Designing an antibody against a Pseudomonas DnaB-like domain

The target is a Pseudomonas protein containing a DNA helicase DnaB-like N-terminal domain. Its site spans helices and adjoining loops, mixing nonpolar and acidic side chains.

Target sequence: MSLLDLVPPHSIEVEQGVIGGLLLDNSAWDLVADMLSAGDFFRRDHRMIYQAIEKLAARGSPIDVVTVFECLDEPDEAGGVG

The binder is an antibody Fv with a heavy chain (HC) and a light chain (LC).

Starting sequences: VH: QVQLVQSGAEVKKPGSSVKVSCKASGGTLRIDVVSWVRQAPGQGLEWMGWILVLVGNTNYAQKFQGRVIITADESSNTAYMELNSLKSEDTAVYYCAKNLDQRSSSGGSKYVIVLDIWGQGTMVTVSS VL: DIVLTQTPLSLPVSLGDQASISCRSSQSLLDSNGDNNLHWYLQKPGQSPKLLIYKASERFSGVPDRFSGSGSGTDFTLKISRVEAEDLGVYFCSQSLTPLYITFGAGTKLELK

In silico complex, binder last:
């Protein structure tokens, strides 16, 4: 099975495994980032978590469960959608 | 500080199932890894598995694979452990425990399972 | 699997004694970050376990400084400089070299002579 067959993830369990794996050991981020984008995830909450990881990586911030949760909890600075 | 309160003792027949709850107060489980550990009477500690609550991914000890289901409900701030096909050997106190809070360093980091807060335990007795 | 062997299984003491408990692992617990993934828990009679030492030598918050952990790789030691009555119970070592599986030693019962 080629790497192209793994993009996008083909099950909810694979999505959970990718995201959970990154939160428990983010050393693989550079490889995963080349292979996947948030749009490759079927569940919305998985997409939101992956987007938080992308945002933290772009900032040069640490990536872990705490920082991702804080990132998901951030209000919209442009005045928010109420 | 987070406190973990488990559901009450249960008496079960062989072949049935049990579902033990673990409710957190004083903080959210959403950013936690919750482990389940059991202790048969007069015996040591046996890790059963964990759930990373934010994502819902789980990992089970090989001995329990296929019989244990660990879940979490973020809205009620509660984790659950269900053990199926009960045998008399499953008689034990079942503990939930949360992991020690950890922050990544600026380099790559690995999450280490260290159980800092434990529930009070739930006695499950399996007898005919 | 990684097997943890604790010695002794029972350690009779008088209050005020020094105590030393050993945990040996079938595999090195030193990870790529240089951390030894060996942890110590105390279970007092009738209570849930509680964390004492993590990563071989790091004392958990609120744990008295009479408790100390040392060792690396496969051989680890928990020491109590002066045993107090509240220290009695069963001490377990635990390994978490990977998050894939966690194991515990069989326990060492610290009890009065």
């Amino acid at each position: 099975m080629s790497l192209l067959d793994l993009v996008p993830p083909h099950s909810i369990e694979v999505e959970q495994g990718v995201i959970g794996g990154l939160l428990l050991d983010n050393s693989a981020w550079d490889l995963v980032a080349d292979m996947l984008s948030a749009g490759d995830f079927f569940r919305r909450d998985h997409r939101m978590i992956y987007q938080a990881i992308e945002k933290l990586a772009a900032r040069g911030s640490p990536i872990d469960v705490v920082t991702v949760f804080e990132c998901l909890d951030e209000p919209d600075e442009a005045g928010g959608v109420g | 500080q987070v406190q973990l309160v488990q559901s009450g003792a249960e008496v079960k027949k062989p072949g049935s199932s049990v579902k033990v709850s673990c409710k957190a107060s004083g903080g959210t489980l959403r950013i936690d890894v919750v482990s389940w550990v059991r202790q048969a009477p007069g015996q040591g500690l046996e890790w059963m598995g964990w759930i990373l609550v934010l994502v819902g991914n789980t990992n089970y000890a090989q001995k329990f694979q296929g019989r244990v289901i660990i879940t979490a409900d973020e809205s009620s701030n509660t984790a659950y452990m269900e053990l199926n096909s009960l045998k008399s050997e499953d008689t034990a106190v079942y503990y939930c425990a949360k992991n020690l809070d950890q922050r990544s360093s600026s380099g790559g980091s690995k999450y280490v399972i260290v159980l800092d807060i434990w529930g009070q335990g739930t006695m499950v007795t399996v007898s005919s | 699997d990684i097997v943890l062997t604790q010695t002794p299984l029972s350690l009779p003491v008088s209050l005020g004694d020094q105590a030393s408990i050993s945990c040996r692992s079938s595999q090195s617990l030193l990870d790529s970050n240089g951390d030894n993934n060996l942890h110590w828990y105390l279970q007092k009679p009738g209570q849930s376990p509680k964390l004492l030492i993590y990563k071989a030598s790091e004392r958990f918050s609120g744990v008295p400084d009479r408790f100390s952990g040392s060792g690396s790789g496969t051989d680890f030691t928990l020491k109590i400089s002066r045993v107090e009555a509240e220290d009695l119970g069963v001490y377990f070592c635990s390994q978490s070299l990977t998050p894939l599986y966690i194991t515990f030693g069989a326990g060492t019962k610290l009890e009065l002579k």

Numbering runs sequentially along each chain. Replacements and residues marked HC are the binder's; all other residues are the target's. Every structure and change in binding here is computed, not measured. Each candidate is compared with the parent sequence, the best design so far.

1. Q: Is HC L52H with K110Y predicted to bind better than the parent sequence, worse, or the same? A: Far worse. In the parent, HC Leu52 in CDR-H2 lies against Gly20, Leu23, Leu24 and Val65, while HC Lys110 in CDR-H3 forms a salt bridge with Asp25. Adding polarity at that greasy patch or removing the charge could hurt, but the candidate has no reliable pose to inspect.

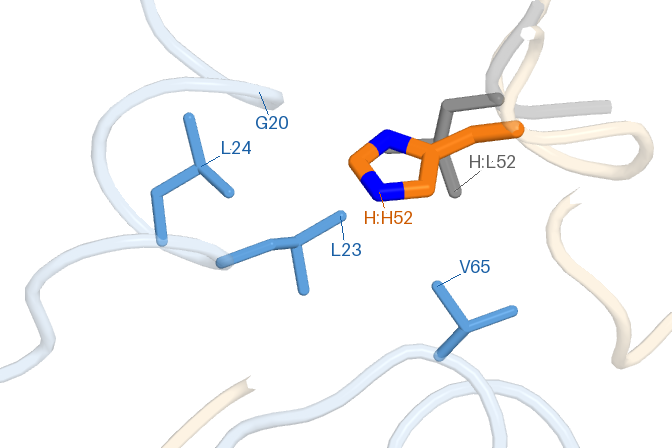
HC L52H beside Gly20, Leu23, Leu24 and Val65, with the old side chain gray, the new one orange and target residues blue. In every panel, a dashed line is a polar contact in that particular model; the description keeps to bonds found in a majority of the models.

2. Q: Does HC N57G with S104N favour or disfavour predicted binding? A: It is predicted to disfavour binding. In CDR-H2, HC Gly57 gives up most of the asparagine's contact with Gln16. In CDR-H3, HC Ser104 hydrogen-bonds to Asp64 and the Ile63 backbone, whereas its replacement finds no lasting partner. Either loss may matter.

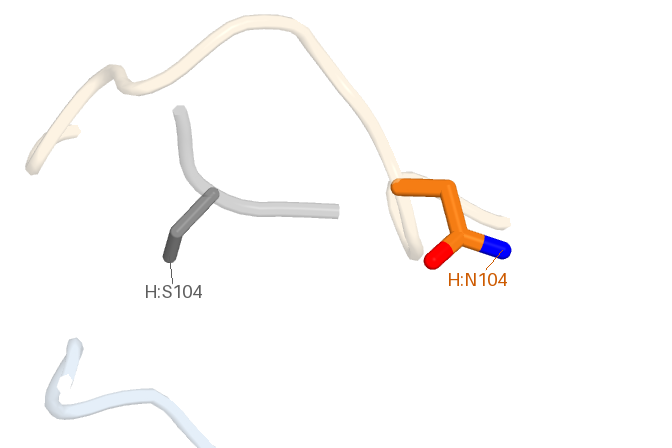
HC S104N, with the old binder overlaid on the new pose and no target residue near enough to draw.

3. Q: What is the expected affinity change for HC N57S with R103A? A: A decrease. HC Ser57 still meets Gln16, but alanine lacks the reach of HC Arg103, which rests on Val66. Neighbouring HC Ser104 gains contact with Pro62 but loses its bond to Ile63, suggesting a disturbed CDR-H3.

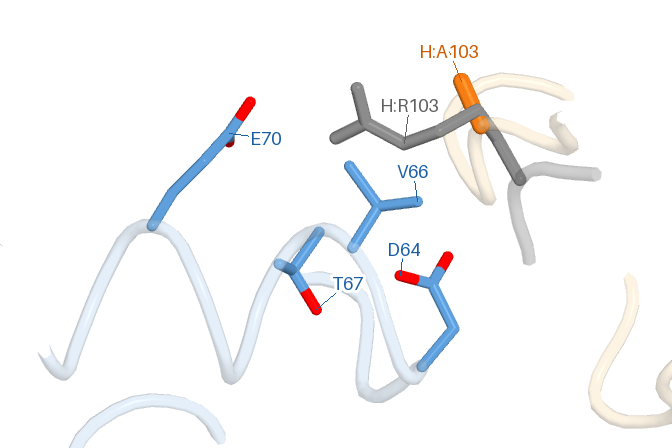
HC R103A near Asp64, Val66, Thr67 and Glu70.

4. Q: Is HC W50L expected to bind less well than the parent sequence? A: No, comparable binding is predicted. HC Trp50 in CDR-H2 touches Leu24 and the smaller leucine does not, so this contact appears dispensable. The parent sequence stays.

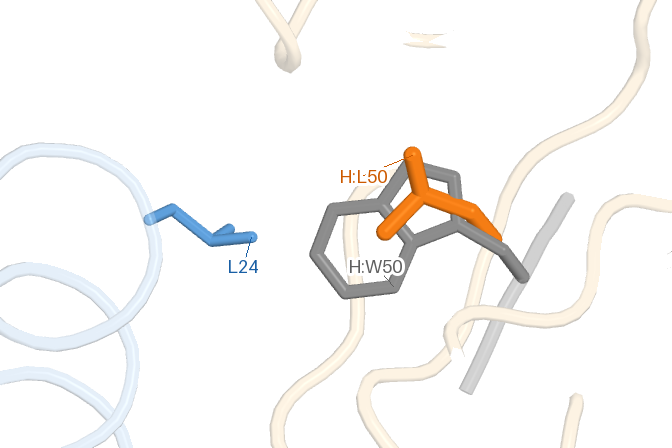
HC W50L beside Leu24.

5. Q: What does HC L54W with V55L do to predicted binding? A: It greatly impairs it. In the parent's CDR-H2, HC Leu54 only grazes the target, while HC Val55 contacts Ile19 and Gln16, bonding to the latter through its backbone. Enlarging both may crowd these helices, though no dependable pose emerges to show it.

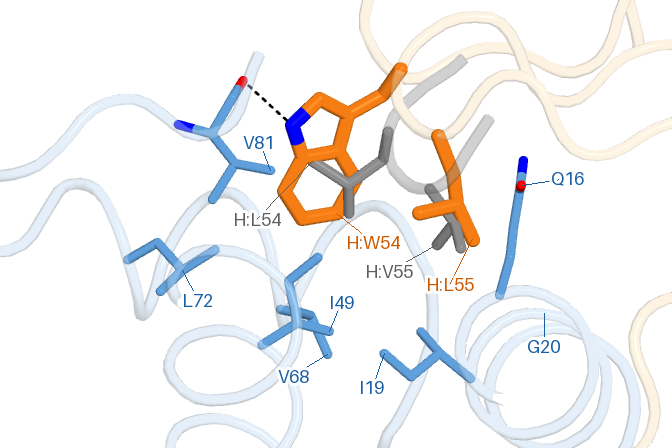
HC L54W and V55L among Gln16, Ile19, Gly20, Ile49, Val68, Leu72 and Val81.

6. Q: How does HC L52T with Y111N stack up against the parent sequence? A: Far behind it in predicted binding. HC Leu52 and HC Tyr111, in CDR-H3, both cover Leu24. Smaller polar side chains plausibly suit that nonpolar surface poorly, but the candidate's pose is too uncertain to tell.

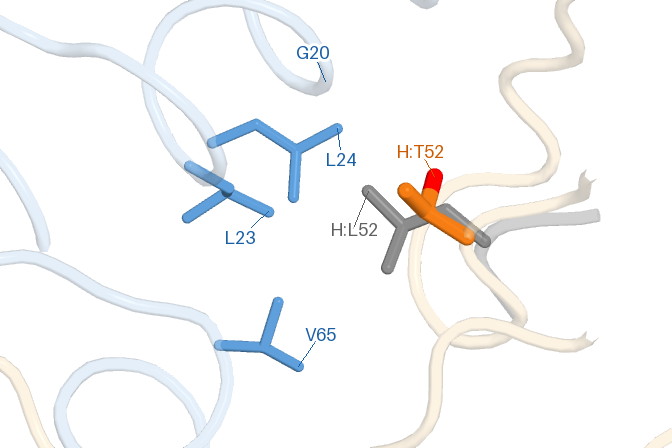
HC L52T near Gly20, Leu23, Leu24 and Val65.

7. Q: Is HC V55M with S104Y predicted to be better, worse, or the same? A: About the same. HC Met55 keeps the backbone bond to Gln16 and reaches His46 and Ile49. HC Tyr104 trades the serine's hydrogen bonds for packing against Pro62 and Thr67. Gains and losses may cancel, and neither replacement is kept.

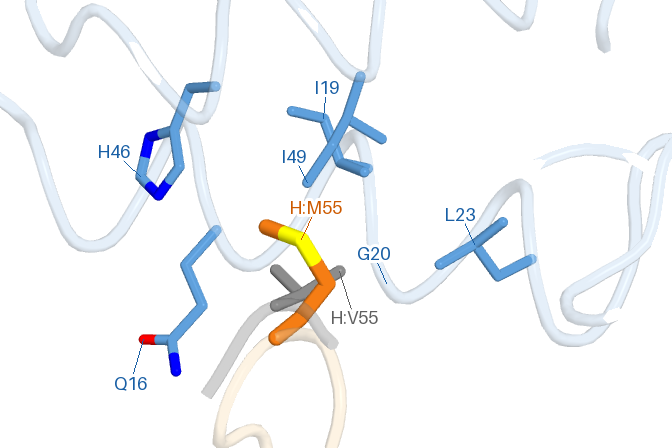
HC V55M among Gln16, Ile19, Gly20, Leu23, His46 and Ile49.

8. Q: Does HC L54V with Y111V favour or disfavour predicted binding? A: It is predicted to favour binding. HC Val54 settles against Phe69, where leucine made only glancing contacts with other residues. HC Val111 preserves the tyrosine's packing and backbone hydrogen bond with Leu24, so the ring seems unnecessary. Neither replacement can be credited alone, and both enter the parent sequence.

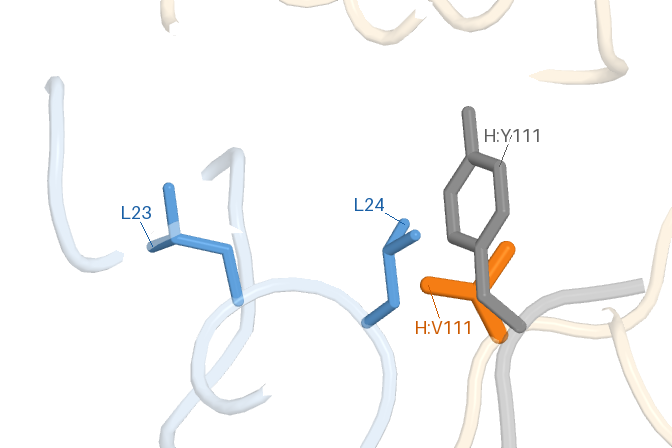
HC Y111V beside Leu23 and Leu24.

9. Q: What is the expected affinity change for HC G108Y? A: An increase. This CDR-H3 glycine merely brushes Asn26. Tyrosine spreads across Asn26, Ser27, Trp29, Asp30 and Ile63, and hydrogen-bonds to Asp30. A broad ring with a polar tip seems well matched to this mixed surface, outweighing contacts lost by HC Ile31 and HC Ser104. It joins the parent sequence.

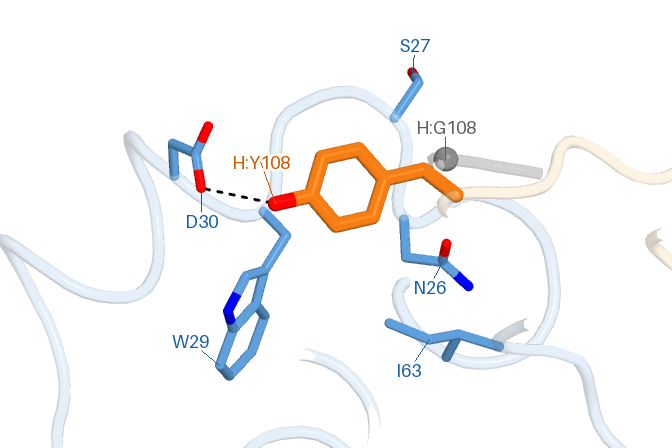
HC G108Y among Asn26, Ser27, Trp29, Asp30 and Ile63.

10. Q: Is HC V55I with S109R expected to bind less well than the parent sequence? A: Yes, it is predicted to bind less well. HC Ile55 keeps the valine's contacts and adds Leu23. In CDR-H3, HC Arg109 retains the backbone bonds to Asn26 but lacks those the serine hydroxyl makes to Asn26 and Ile63. HC Arg103 also loses its salt bridge with Asp64. These polar losses are the likelier cause.

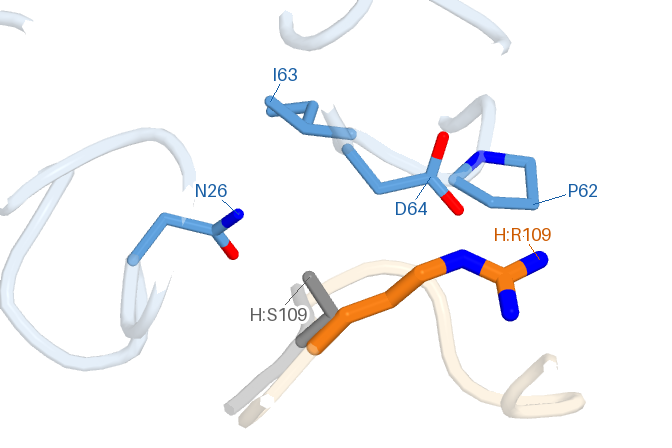
HC S109R near Asn26, Pro62, Ile63 and Asp64.

11. Q: What does HC G107P with Y108G do to predicted binding? A: It impairs it. Proline has no backbone NH, and the backbone bond between HC Gly107 and Ile63 disappears. Restoring HC Gly108 removes the ring's packing and its bond to Asp30, leaving a backbone bond to Asn26. Both changes probably loosen CDR-H3.

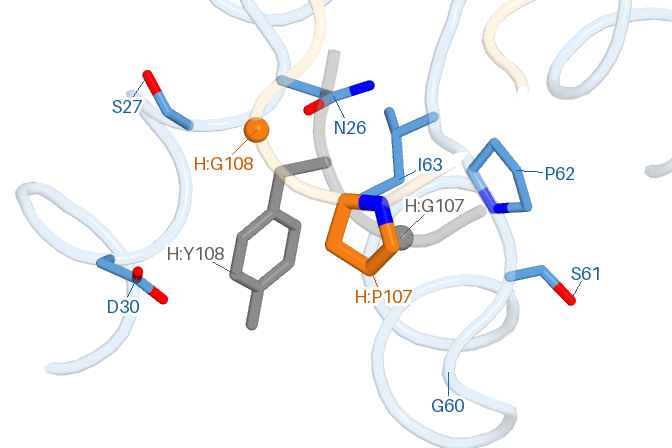
HC G107P and Y108G near Asn26, Ser27, Asp30, Gly60, Ser61, Pro62 and Ile63.

12. Q: How does HC S104N with S109N stack up against the parent sequence? A: Behind it in predicted binding. HC Asn104 abandons the serine's hold on Asp64. HC Asn109 still bonds to Ile63 but loses the side-chain bond to Asn26, and the Asp64 salt bridge goes too. Polarity alone apparently cannot reproduce the serines' fit.

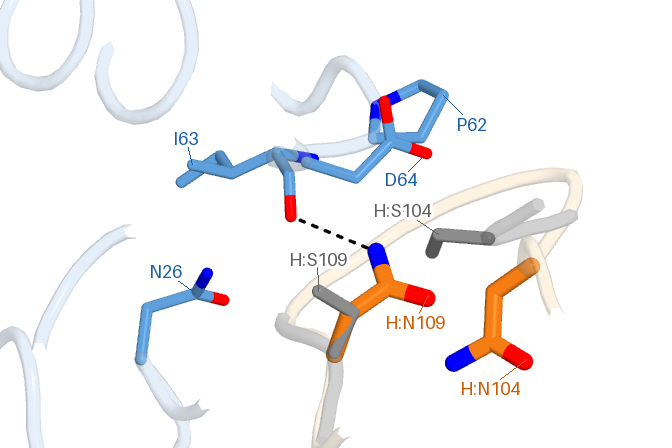
HC S104N and S109N near Asn26, Pro62, Ile63 and Asp64.

13. Q: Is HC N57R predicted to be better, worse, or the same? A: Far worse. HC Asn57 sits against Gln16 and Gly20. Arginine leaves Gln16 and bonds to the Gly17 backbone, while HC Val55 loses its packing on Gln16 and Gly20. The long, charged side chain may displace CDR-H2 from this helix.

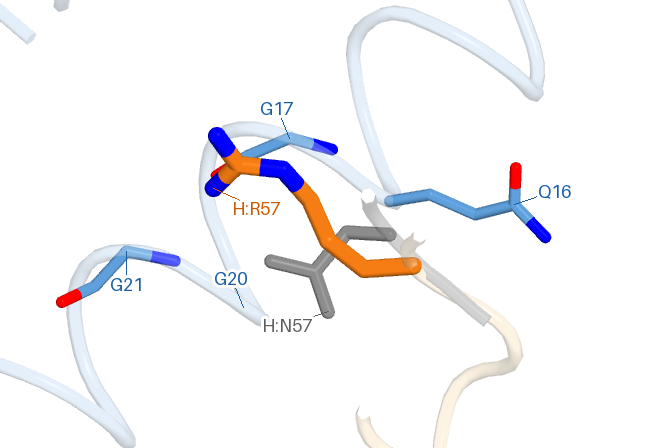
HC N57R beside Gln16, Gly17, Gly20 and Gly21.

14. Q: Does HC V54F with V112S favour or disfavour predicted binding? A: It is predicted to do neither. HC Phe54 keeps Phe69 and adds Leu23, Ile49, Val65 and Leu72, while HC position 112 has no persistent contact either way. Lost contacts between HC Val55 and Gly20, and the lost bond between HC Ser104 and Asp64, may offset the extra packing. The parent sequence stays.

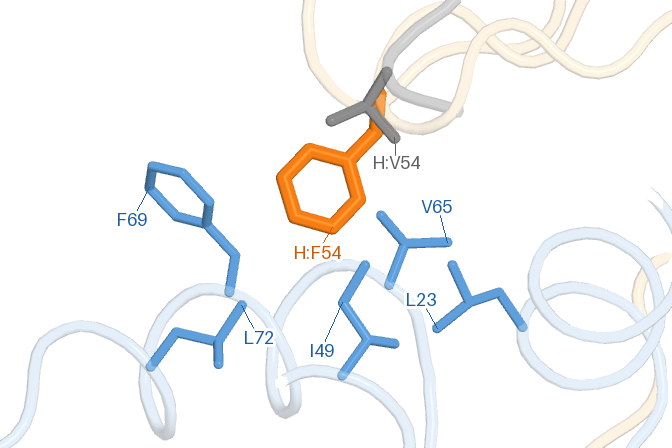
HC V54F among Leu23, Ile49, Val65, Phe69 and Leu72.

15. Q: What is the expected affinity change for HC R30F with V55N? A: A decrease. In CDR-H1, HC Phe30 leans on Phe69 as arginine does. HC Asn55 gains a bond to the Gln16 backbone but surrenders the valine's packing on Gln16, Ile19 and Gly20, probably a poor exchange on a largely nonpolar surface.

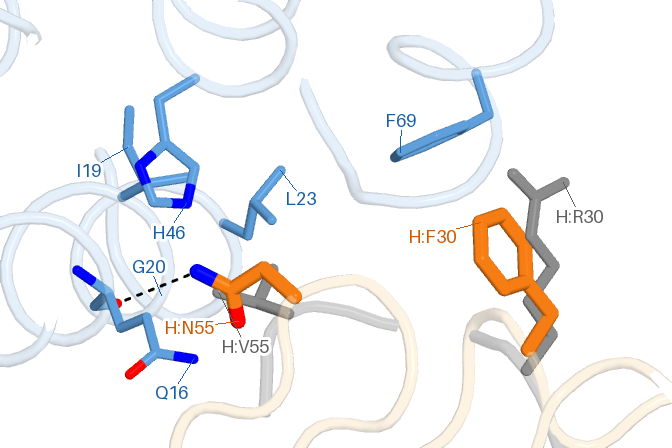
HC R30F and V55N near Gln16, Ile19, Gly20, Leu23, His46 and Phe69.

16. Q: Is HC I31G with S104L expected to bind less well than the parent sequence? A: Yes, it is predicted to bind far less well. Glycine strips away most of the contact between HC Ile31, in CDR-H1, and Val65. HC Leu104 loses Asp64 and only skims Pro62. Two loops lose their footing together, so their shares cannot be separated.

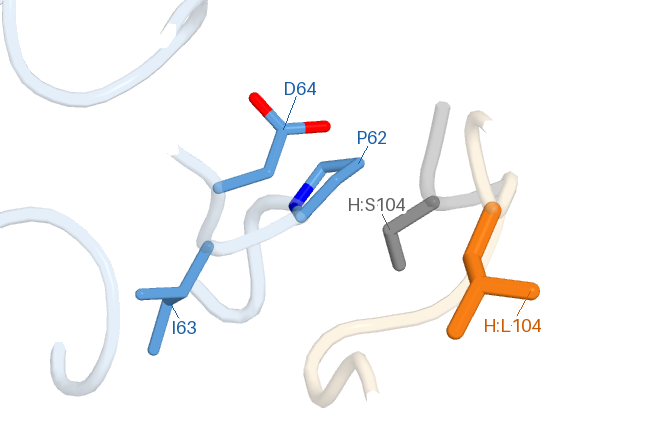
HC S104L near Pro62, Ile63 and Asp64.

The best design is candidate 9, carrying HC L54V, Y111V and G108Y with an unchanged LC. It has a confidently modelled interface and is predicted to bind far better than the starting design.

Final sequences: VH: QVQLVQSGAEVKKPGSSVKVSCKASGGTLRIDVVSWVRQAPGQGLEWMGWILVVVGNTNYAQKFQGRVIITADESSNTAYMELNSLKSEDTAVYYCAKNLDQRSSSGYSKVVIVLDIWGQGTMVTVSS VL: DIVLTQTPLSLPVSLGDQASISCRSSQSLLDSNGDNNLHWYLQKPGQSPKLLIYKASERFSGVPDRFSGSGSGTDFTLKISRVEAEDLGVYFCSQSLTPLYITFGAGTKLELK

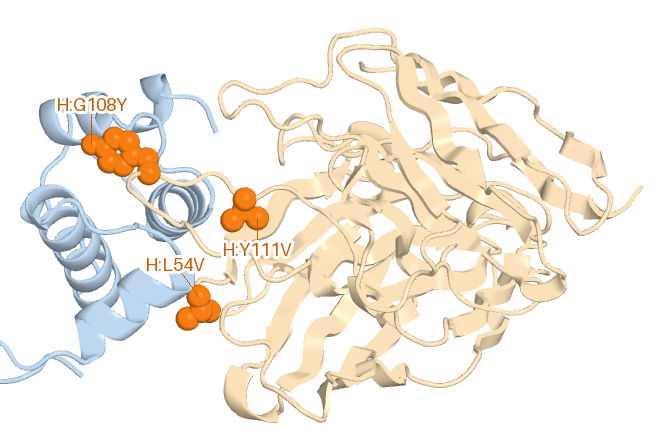
The final complex, with the target pale blue, the binder pale orange and side chains differing from the start as orange spheres.

What does this target want? The predictions favour nonpolar side chains against its helices: HC Leu52 and HC Val111 on Leu24, HC Val55 on Ile19 and Gly20, HC Ile31 on Val65 and HC Val54 on Phe69. Compact HC Asn57 suits the surface at Gln16.

Along the target's loops, they favour HC Tyr108 reaching Trp29 and Asp30, the clearest single gain. Around it, they favour HC Gly107 and HC Ser109 for hydrogen bonds to Ile63 and Asn26, and HC Arg103 and HC Ser104 at Asp64. HC position 50 tolerates leucine, and paired replacements suggest room for phenylalanine at HC 54, methionine at HC 55 and tyrosine at HC 104.

Above all, the predictions argue against arginine at HC 57. Less certainly, because these were tried only in pairs, they argue against polar residues at HC 52, 55 and 111, glycine at HC 31, enlarging HC 54 and 55 together, and replacements that break CDR-H3's hydrogen bonds without compensating packing.